Reading a nanobody interface on a Pseudomonas CheW-like protein

The starting design is a 116-residue nanobody that rests its CDR2 and CDR3 loops, along with part of its framework, against a CheW-like domain-containing protein from Pseudomonas. All structures and outcomes here are computed predictions rather than measurements, and real binding may differ.

Target sequence: MSLRANYQQARRQQGELHLLFSLGDDRYALDVHAISVVLPLQQLKQIPDAPKWVSGLFVFRGEPLLVIDLSHLALSKPAQKRASTRLVVVKYLSADGQPVQLGLILEQATDTQRLLKEGFSPNPLQNPQTPYLGMVQQTPQGMVQRISVERLLTDEVRALLLRNAADDSAYG

Starting nanobody: EVQLVESGGGLVQPGRSLTLSCAASGFTVSGYLMGWYRQAPGKQRELVAAIISRSTLYADSVKGRFTISRDNAKNSIYLQMNSLRPEDTALYYCAASKYIFSRNYWGQGTQVTVSS

This is the structural model for those sequences.
Amino acid sequence: MSLRANYQQARRQQGELHLLFSLGDDRYALDVHAISVVLPLQQLKQIPDAPKWVSGLFVFRGEPLLVIDLSHLALSKPAQKRASTRLVVVKYLSADGQPVQLGLILEQATDTQRLLKEGFSPNPLQNPQTPYLGMVQQTPQGMVQRISVERLLTDEVRALLLRNAADDSAYG
Amino acid sequence: EVQLVESGGGLVQPGRSLTLSCAASGFTVSGYLMGWYRQAPGKQRELVAAIISRSTLYADSVKGRFTISRDNAKNSIYLQMNSLRPEDTALYYCAASKYIFSRNYWGQGTQVTVSS
């Protein structure tokens, strides 16, 4: 075992594997520990009264799974549906401790990269309207910003998701 | 207090129909993701049908045979089950979630048995 192989193994052990994807022209990273599965795009049942960033629902492992277009949520621009566009199923604990699964439409979501913990720096432009955007890291391929999936669905976002459904009282 | 009360289960012959009802109290069904689940002995509970807003979602095994509906005036949901098969035999539960990501509230279940 060479010294180079030992060093490379030690570096891998210090960092976490991330799925890379794009929103617009910028690169983002999602910790693989938050990912249940990466799927090709699925046909979805649309929810007509939901916000435009809601792509729809499908049945995943015996449960309804909500799918969000993250490009639409973050940039007001629908994700392009290319061969590199994926439906990424994420899992996390909500603020009330309940397990949550959520589908994300992510562009150019075909590469993984191990990112060292020490390489992350605070984002000095923390935006309360995008609490899911986290720390940043310079890589050889450019700057990446980490996504905190547990912050995707604030109470405000959840209220927007269900607003029109609650007002449909006359529909029978 | 949130309550869901299912009714309409029973013993039916294959090929027949049955309508399940779920009356809700403590919340308004139109503002919730409402659904029917079923659990056969030795199997995991699985979604049968769900309704949110005007959209419905069905498990592949029941598409074309089962229909979920909502009556906002009666604060209830229904499951019309046509062309019943022995494999539809299960305990059927009404479920409600305030947000798609919230835990479900569950009814006590109503048994459907499809047998000659």

Residues are numbered sequentially along each chain, without an antibody scheme. Much of the contact is hydrophobic. The binder's L57 lies against the target's L57, F58, V59 and P64. In CDR3, I100 meets target L57 and L66, while F101 sits among target L66, V100, L102 and L153. Hydrogen bonds link binder Y37 to target E63, binder S55 to the backbone of target Q46, and the backbones of binder L47 and target G62.

The first candidate changes R to S at position 103 in CDR3, where the arginine leans on target Q98. It is predicted to bind better and becomes the current lead. Serine only grazes Q98, and binder S53 loses its contact with target A165, so the contacts offer no clear reason for the gain.

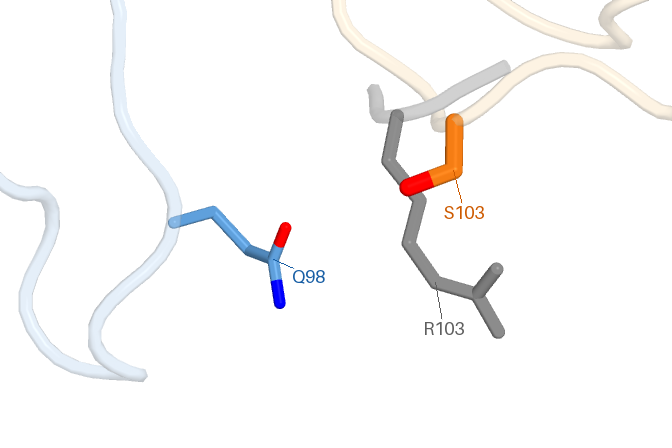
R to S at position 103 near target Q98, with the old side chain in gray, the new one in orange and target residues in blue. Dashes in these pictures mark polar contacts in a single prediction; a bond that most other predictions lack is treated as absent in the text.

Next come two CDR2 changes together: R to F at position 54, which skims target P48, and L to K at position 57, which covers target L57, F58, V59 and P64. Predicted binding is about the same, and the lead stays. F54 still skims P48, but the nanobody sits differently, with K57 against target A159 and L160. A charge may be unwelcome on the original hydrophobic patch, though the two changes cannot be separated.

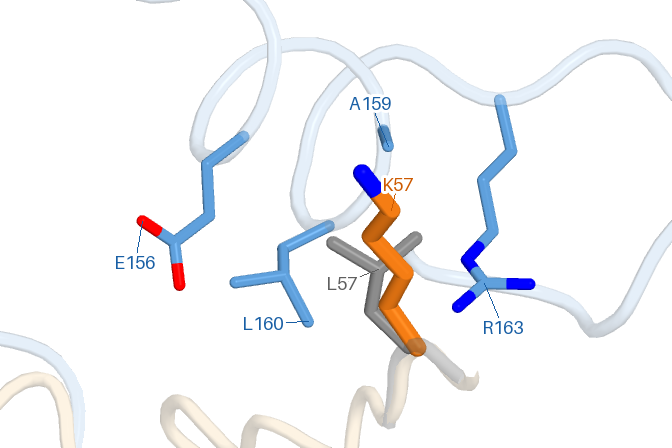
L to K at position 57, with the old binder laid onto the new pose near target E156, A159, L160 and R163.

Another pair changes Y to N at position 99 and N to R at position 104. The tyrosine rests on target R158 and L162, while N104 has no steady partner. The modelled interaction gets stronger, and both changes are carried forward. N99 keeps the L162 contact, and R104 forms a salt bridge with target E63. Binder I52 gains target L57 and binder I100 gains target P64, while binder L47 leaves E63. The charge pairing and the smaller residue at 99 could each contribute.

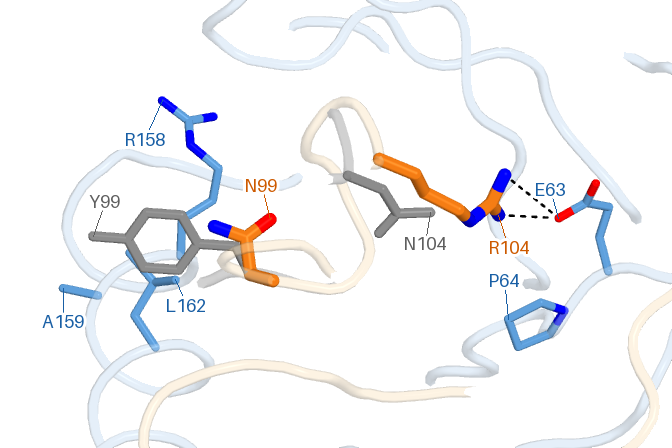
Y to N at position 99 and N to R at position 104, with target E63, P64, R158, A159 and L162.

T to Y at position 56 replaces a residue that brushes target K45. The change is predicted to be neutral and is not kept. Tyrosine makes the same faint contact, suggesting that its ring finds little extra surface to cover.

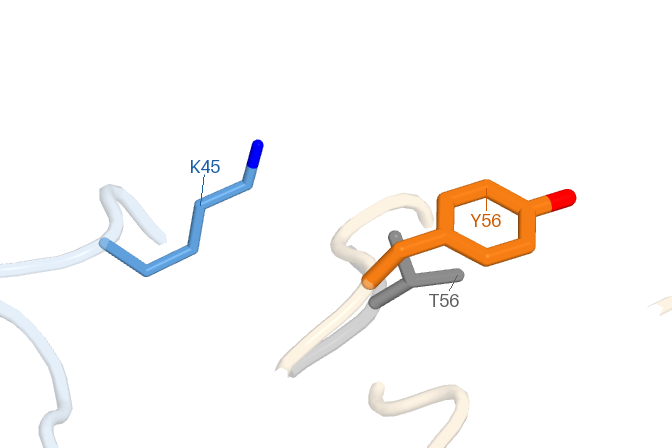
T to Y at position 56 beside target K45.

One residue earlier, S to Y at position 55 replaces a serine that touches target K45 and hydrogen bonds to the backbone of target Q46. This candidate is predicted to bind far more weakly. It has no reliable modelled placement, so its contacts cannot be read. The ring may be too large for a spot so near the target backbone.

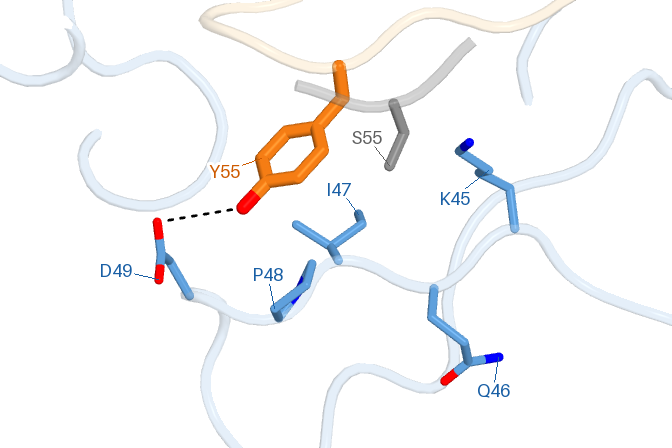
S to Y at position 55 alongside target K45 through D49.

Back in CDR3, the change is S to K at position 103. In the current lead, this serine touches target Q98 and hydrogen bonds to target D96 through both backbone and side chain. The lysine version is predicted to bind more tightly and takes over as lead. It loses those bonds and only just reaches D96, while binder I100 loses target P64. Loose attraction to the acidic D96 is possible, but charge alone cannot be the explanation, since serine earlier outdid arginine.

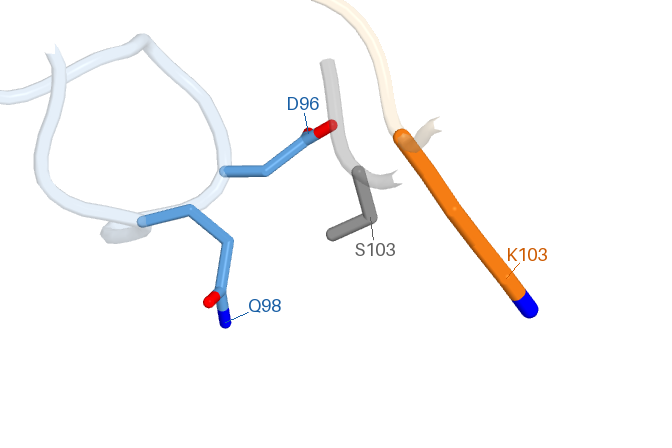
S to K at position 103 with target D96 and Q98.

K to T at position 103 then swaps that lysine, with its glancing D96 contact, for a short hydroxyl-bearing residue. The modelled interaction gets much weaker, so lysine stays. Threonine hydrogen bonds to target D96 much as serine did. The contacts do not explain the size of the drop, but they show that added hydrogen bonds need not improve a prediction.

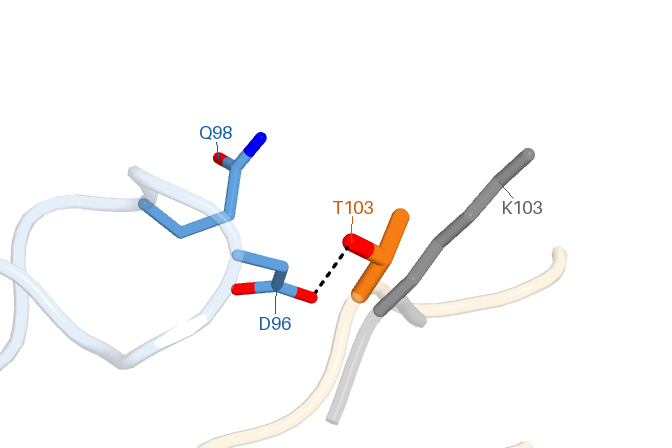
K to T at position 103 with target D96 and Q98.

K to P at position 98 alters a CDR3 residue with no lasting target contact. Predicted binding holds level, and the lead is unchanged. Proline also stays clear of the target, although binder S53 gains a backbone hydrogen bond to target N164. The loop appears to tolerate a more rigid residue here.

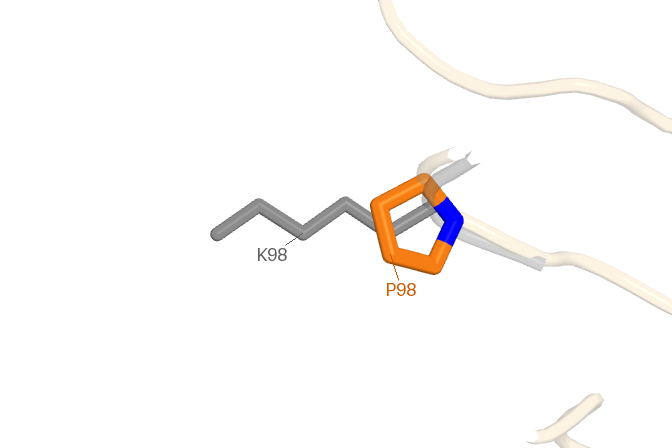
K to P at position 98, with no target residue close enough to draw.

In CDR1, G to Y at position 31 adds a ring where glycine lightly touches target N164. The effect is predicted to be neutral, and glycine is retained. Tyrosine lies against target A165 and A166, and binder N99 gains a hydrogen bond to the backbone of target R158. The ring's contacts may be too peripheral to matter.

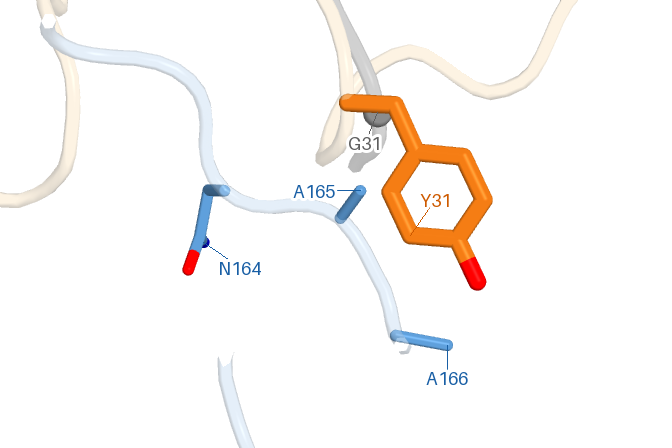
G to Y at position 31 near target N164, A165 and A166.

Nearby, V to Q at position 29 replaces a valine that makes no consistent contact. This candidate is predicted to bind about as well as the lead and is set aside. Glutamine finds no partner either, probably because the position lies outside the interface.

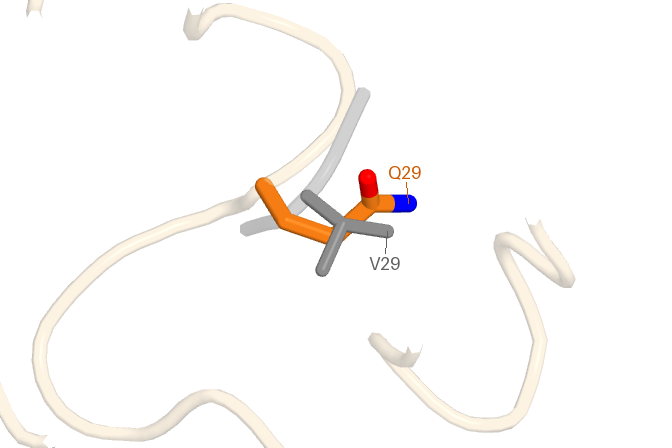
V to Q at position 29, with no target residue in drawing range.

N to Y at position 99 restores the starting residue where asparagine now skims target R158 and A159. The reversal is predicted to be strongly deleterious. Tyrosine settles against target L162 and binder Y37 gains a hydrogen bond to target E63, but binder I52 loses target L57. The ring may disturb neighboring packing. This single change supports a role for N99 in the earlier pair, while leaving R104's share unknown.

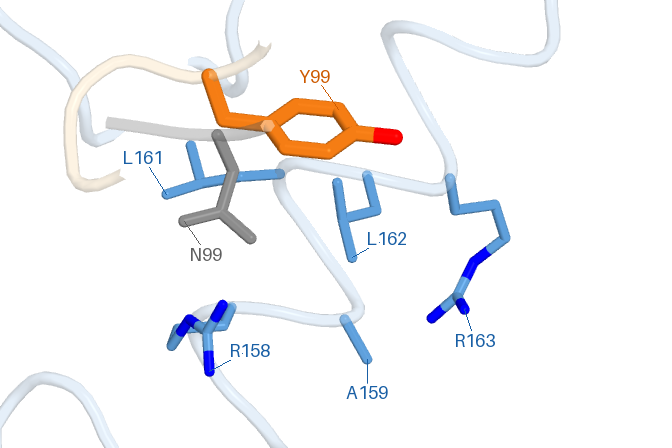
N to Y at position 99 among target R158, A159, L161, L162 and R163.

R to K at position 54 exchanges an arginine that, in the current lead, forms a salt bridge with target D49. The modelled interaction is essentially unchanged, and arginine remains. Lysine makes only marginal contact with D49, which suggests that this particular bridge contributes little.

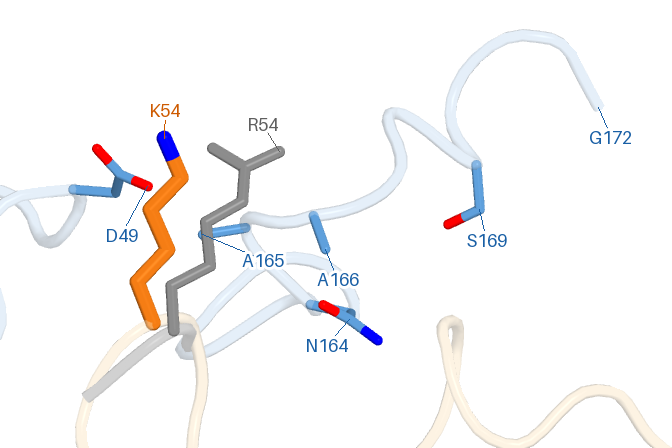
R to K at position 54 with target D49, N164, A165 and A166.

I to W at position 52 enlarges a side chain nestled against target L57 and L162. The candidate is predicted to bind far worse. Tryptophan touches the same two leucines, so its partners alone do not account for the loss. Its broad, rigid ring plausibly fits less well than compact isoleucine.

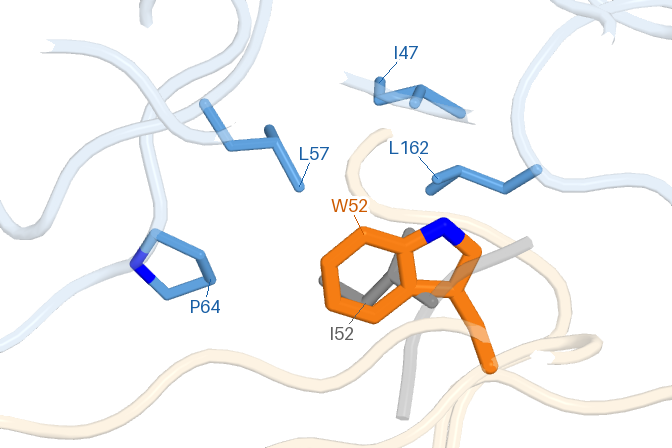
I to W at position 52 among target I47, L57, P64 and L162.

S to N at position 55 makes a modest enlargement where serine now lightly contacts the target loop from K45 to P48. Predicted binding is much weaker, and no dependable arrangement of the complex emerges. Since asparagine is also polar, serine's small size may be what counts.

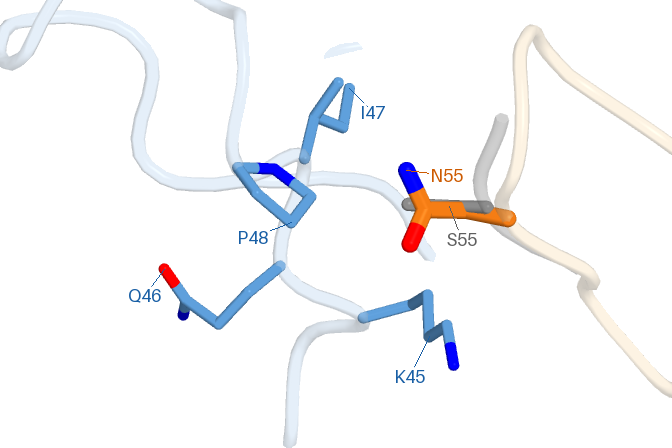
S to N at position 55 beside target K45 through P48.

S to Y at position 55 comes up again, now in the lead carrying K103, with serine skirting that same loop. The modelled interaction gets far weaker. This time tyrosine can be placed: it lies on target I47, P48 and D49 and hydrogen bonds to D49, while binder I52 loses target L57. Extra bulk may ease CDR2 away from its hydrophobic contact.

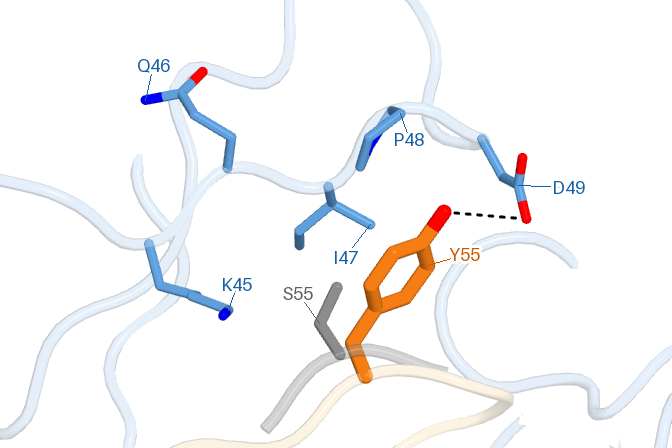
S to Y at position 55 with target K45, Q46, I47, P48 and D49.

G to H at position 31 revisits the glycine that grazes target N164. It is predicted to bind neither better nor worse, and the lead stands. Histidine reaches target A166, but as with tyrosine, covering this edge of the site seems to add little.

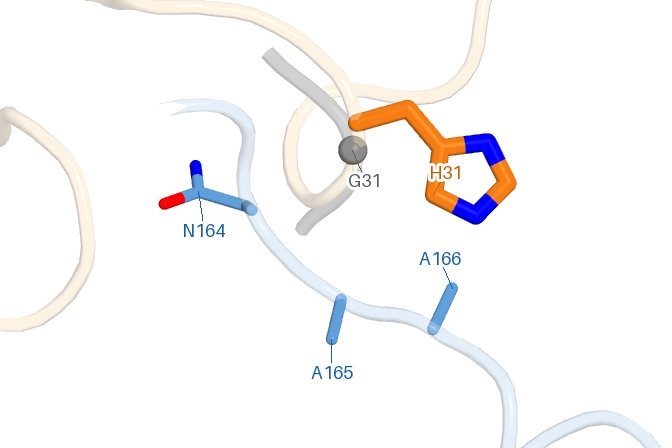
G to H at position 31 near target N164, A165 and A166.

S to D at position 53 introduces a negative charge where serine rests on target L162. The change is predicted to be highly deleterious, and the nanobody's placement becomes uncertain. A likely reason is the cost of stripping water from a carboxylate beside a leucine.

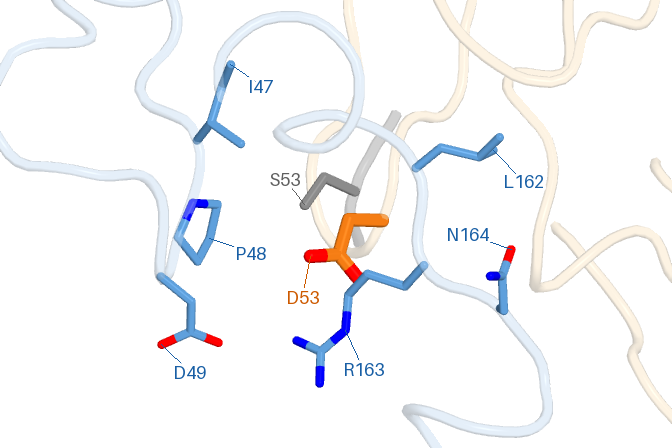
S to D at position 53 with target I47, P48, D49, L162, R163 and N164.

F to Y at position 101 adds a hydroxyl to a ring surrounded by target L66, Y92, V100, L102, L153, R158 and L161. Predicted binding is similar, so phenylalanine stays. Tyrosine keeps target L66, V100, L153 and R158 and hydrogen bonds to the backbone of target Q101. Binder Y37 also bonds to target E63, and binder I100 regains target P64. These gains may offset the lost packing.

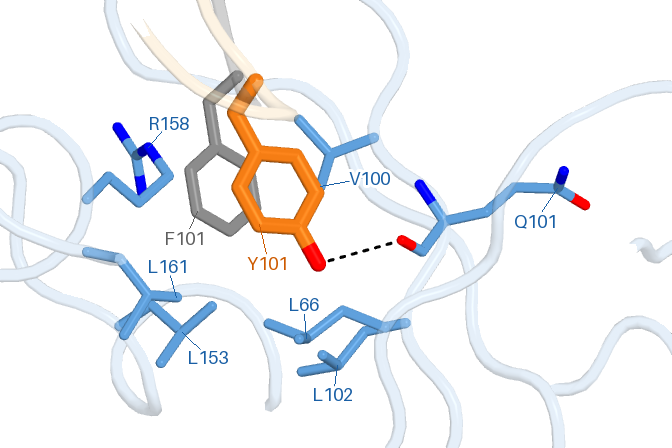
F to Y at position 101 among target L66, V100, Q101, L102, L153, R158 and L161.

The best design of the series differs from the start by Y to N at position 99, R to K at position 103 and N to R at position 104. It is predicted to bind far better than the starting nanobody, with moderate confidence in the modelled interface.

Final nanobody: EVQLVESGGGLVQPGRSLTLSCAASGFTVSGYLMGWYRQAPGKQRELVAAIISRSTLYADSVKGRFTISRDNAKNSIYLQMNSLRPEDTALYYCAASKNIFSKRYWGQGTQVTVSS

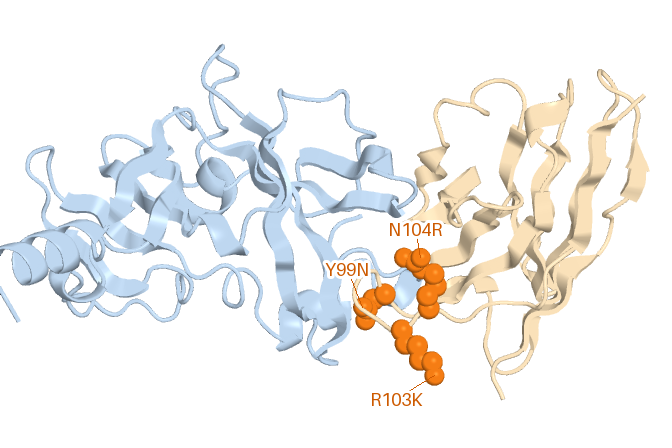
The whole final complex, with the target in pale blue, the binder in pale orange and side chains that differ from the start as orange spheres.

For this target, the predictions favor a hydrophobic center. An aromatic ring at binder position 101, either F or Y, fills the pocket around target L66, V100 and L153, with binder I100 alongside. Binder I52 spans target L57 and L162, and binder L57 covers the target strand from L57 to V59, though its importance is not tested alone. Around that center, binder L47 pairs its backbone with target G62, and binder R104 offers a positive charge to target E63. In CDR3, the predictions prefer asparagine to tyrosine at 99, and lysine to serine or threonine at 103.

They also favor keeping CDR2 compact, with serines at 53 and 55, and avoiding tryptophan at 52, aspartate at 53, and asparagine or tyrosine at 55. The changes tried at binder positions 29, 31, 54, 56 and 98 make little predicted difference, even when they add contacts.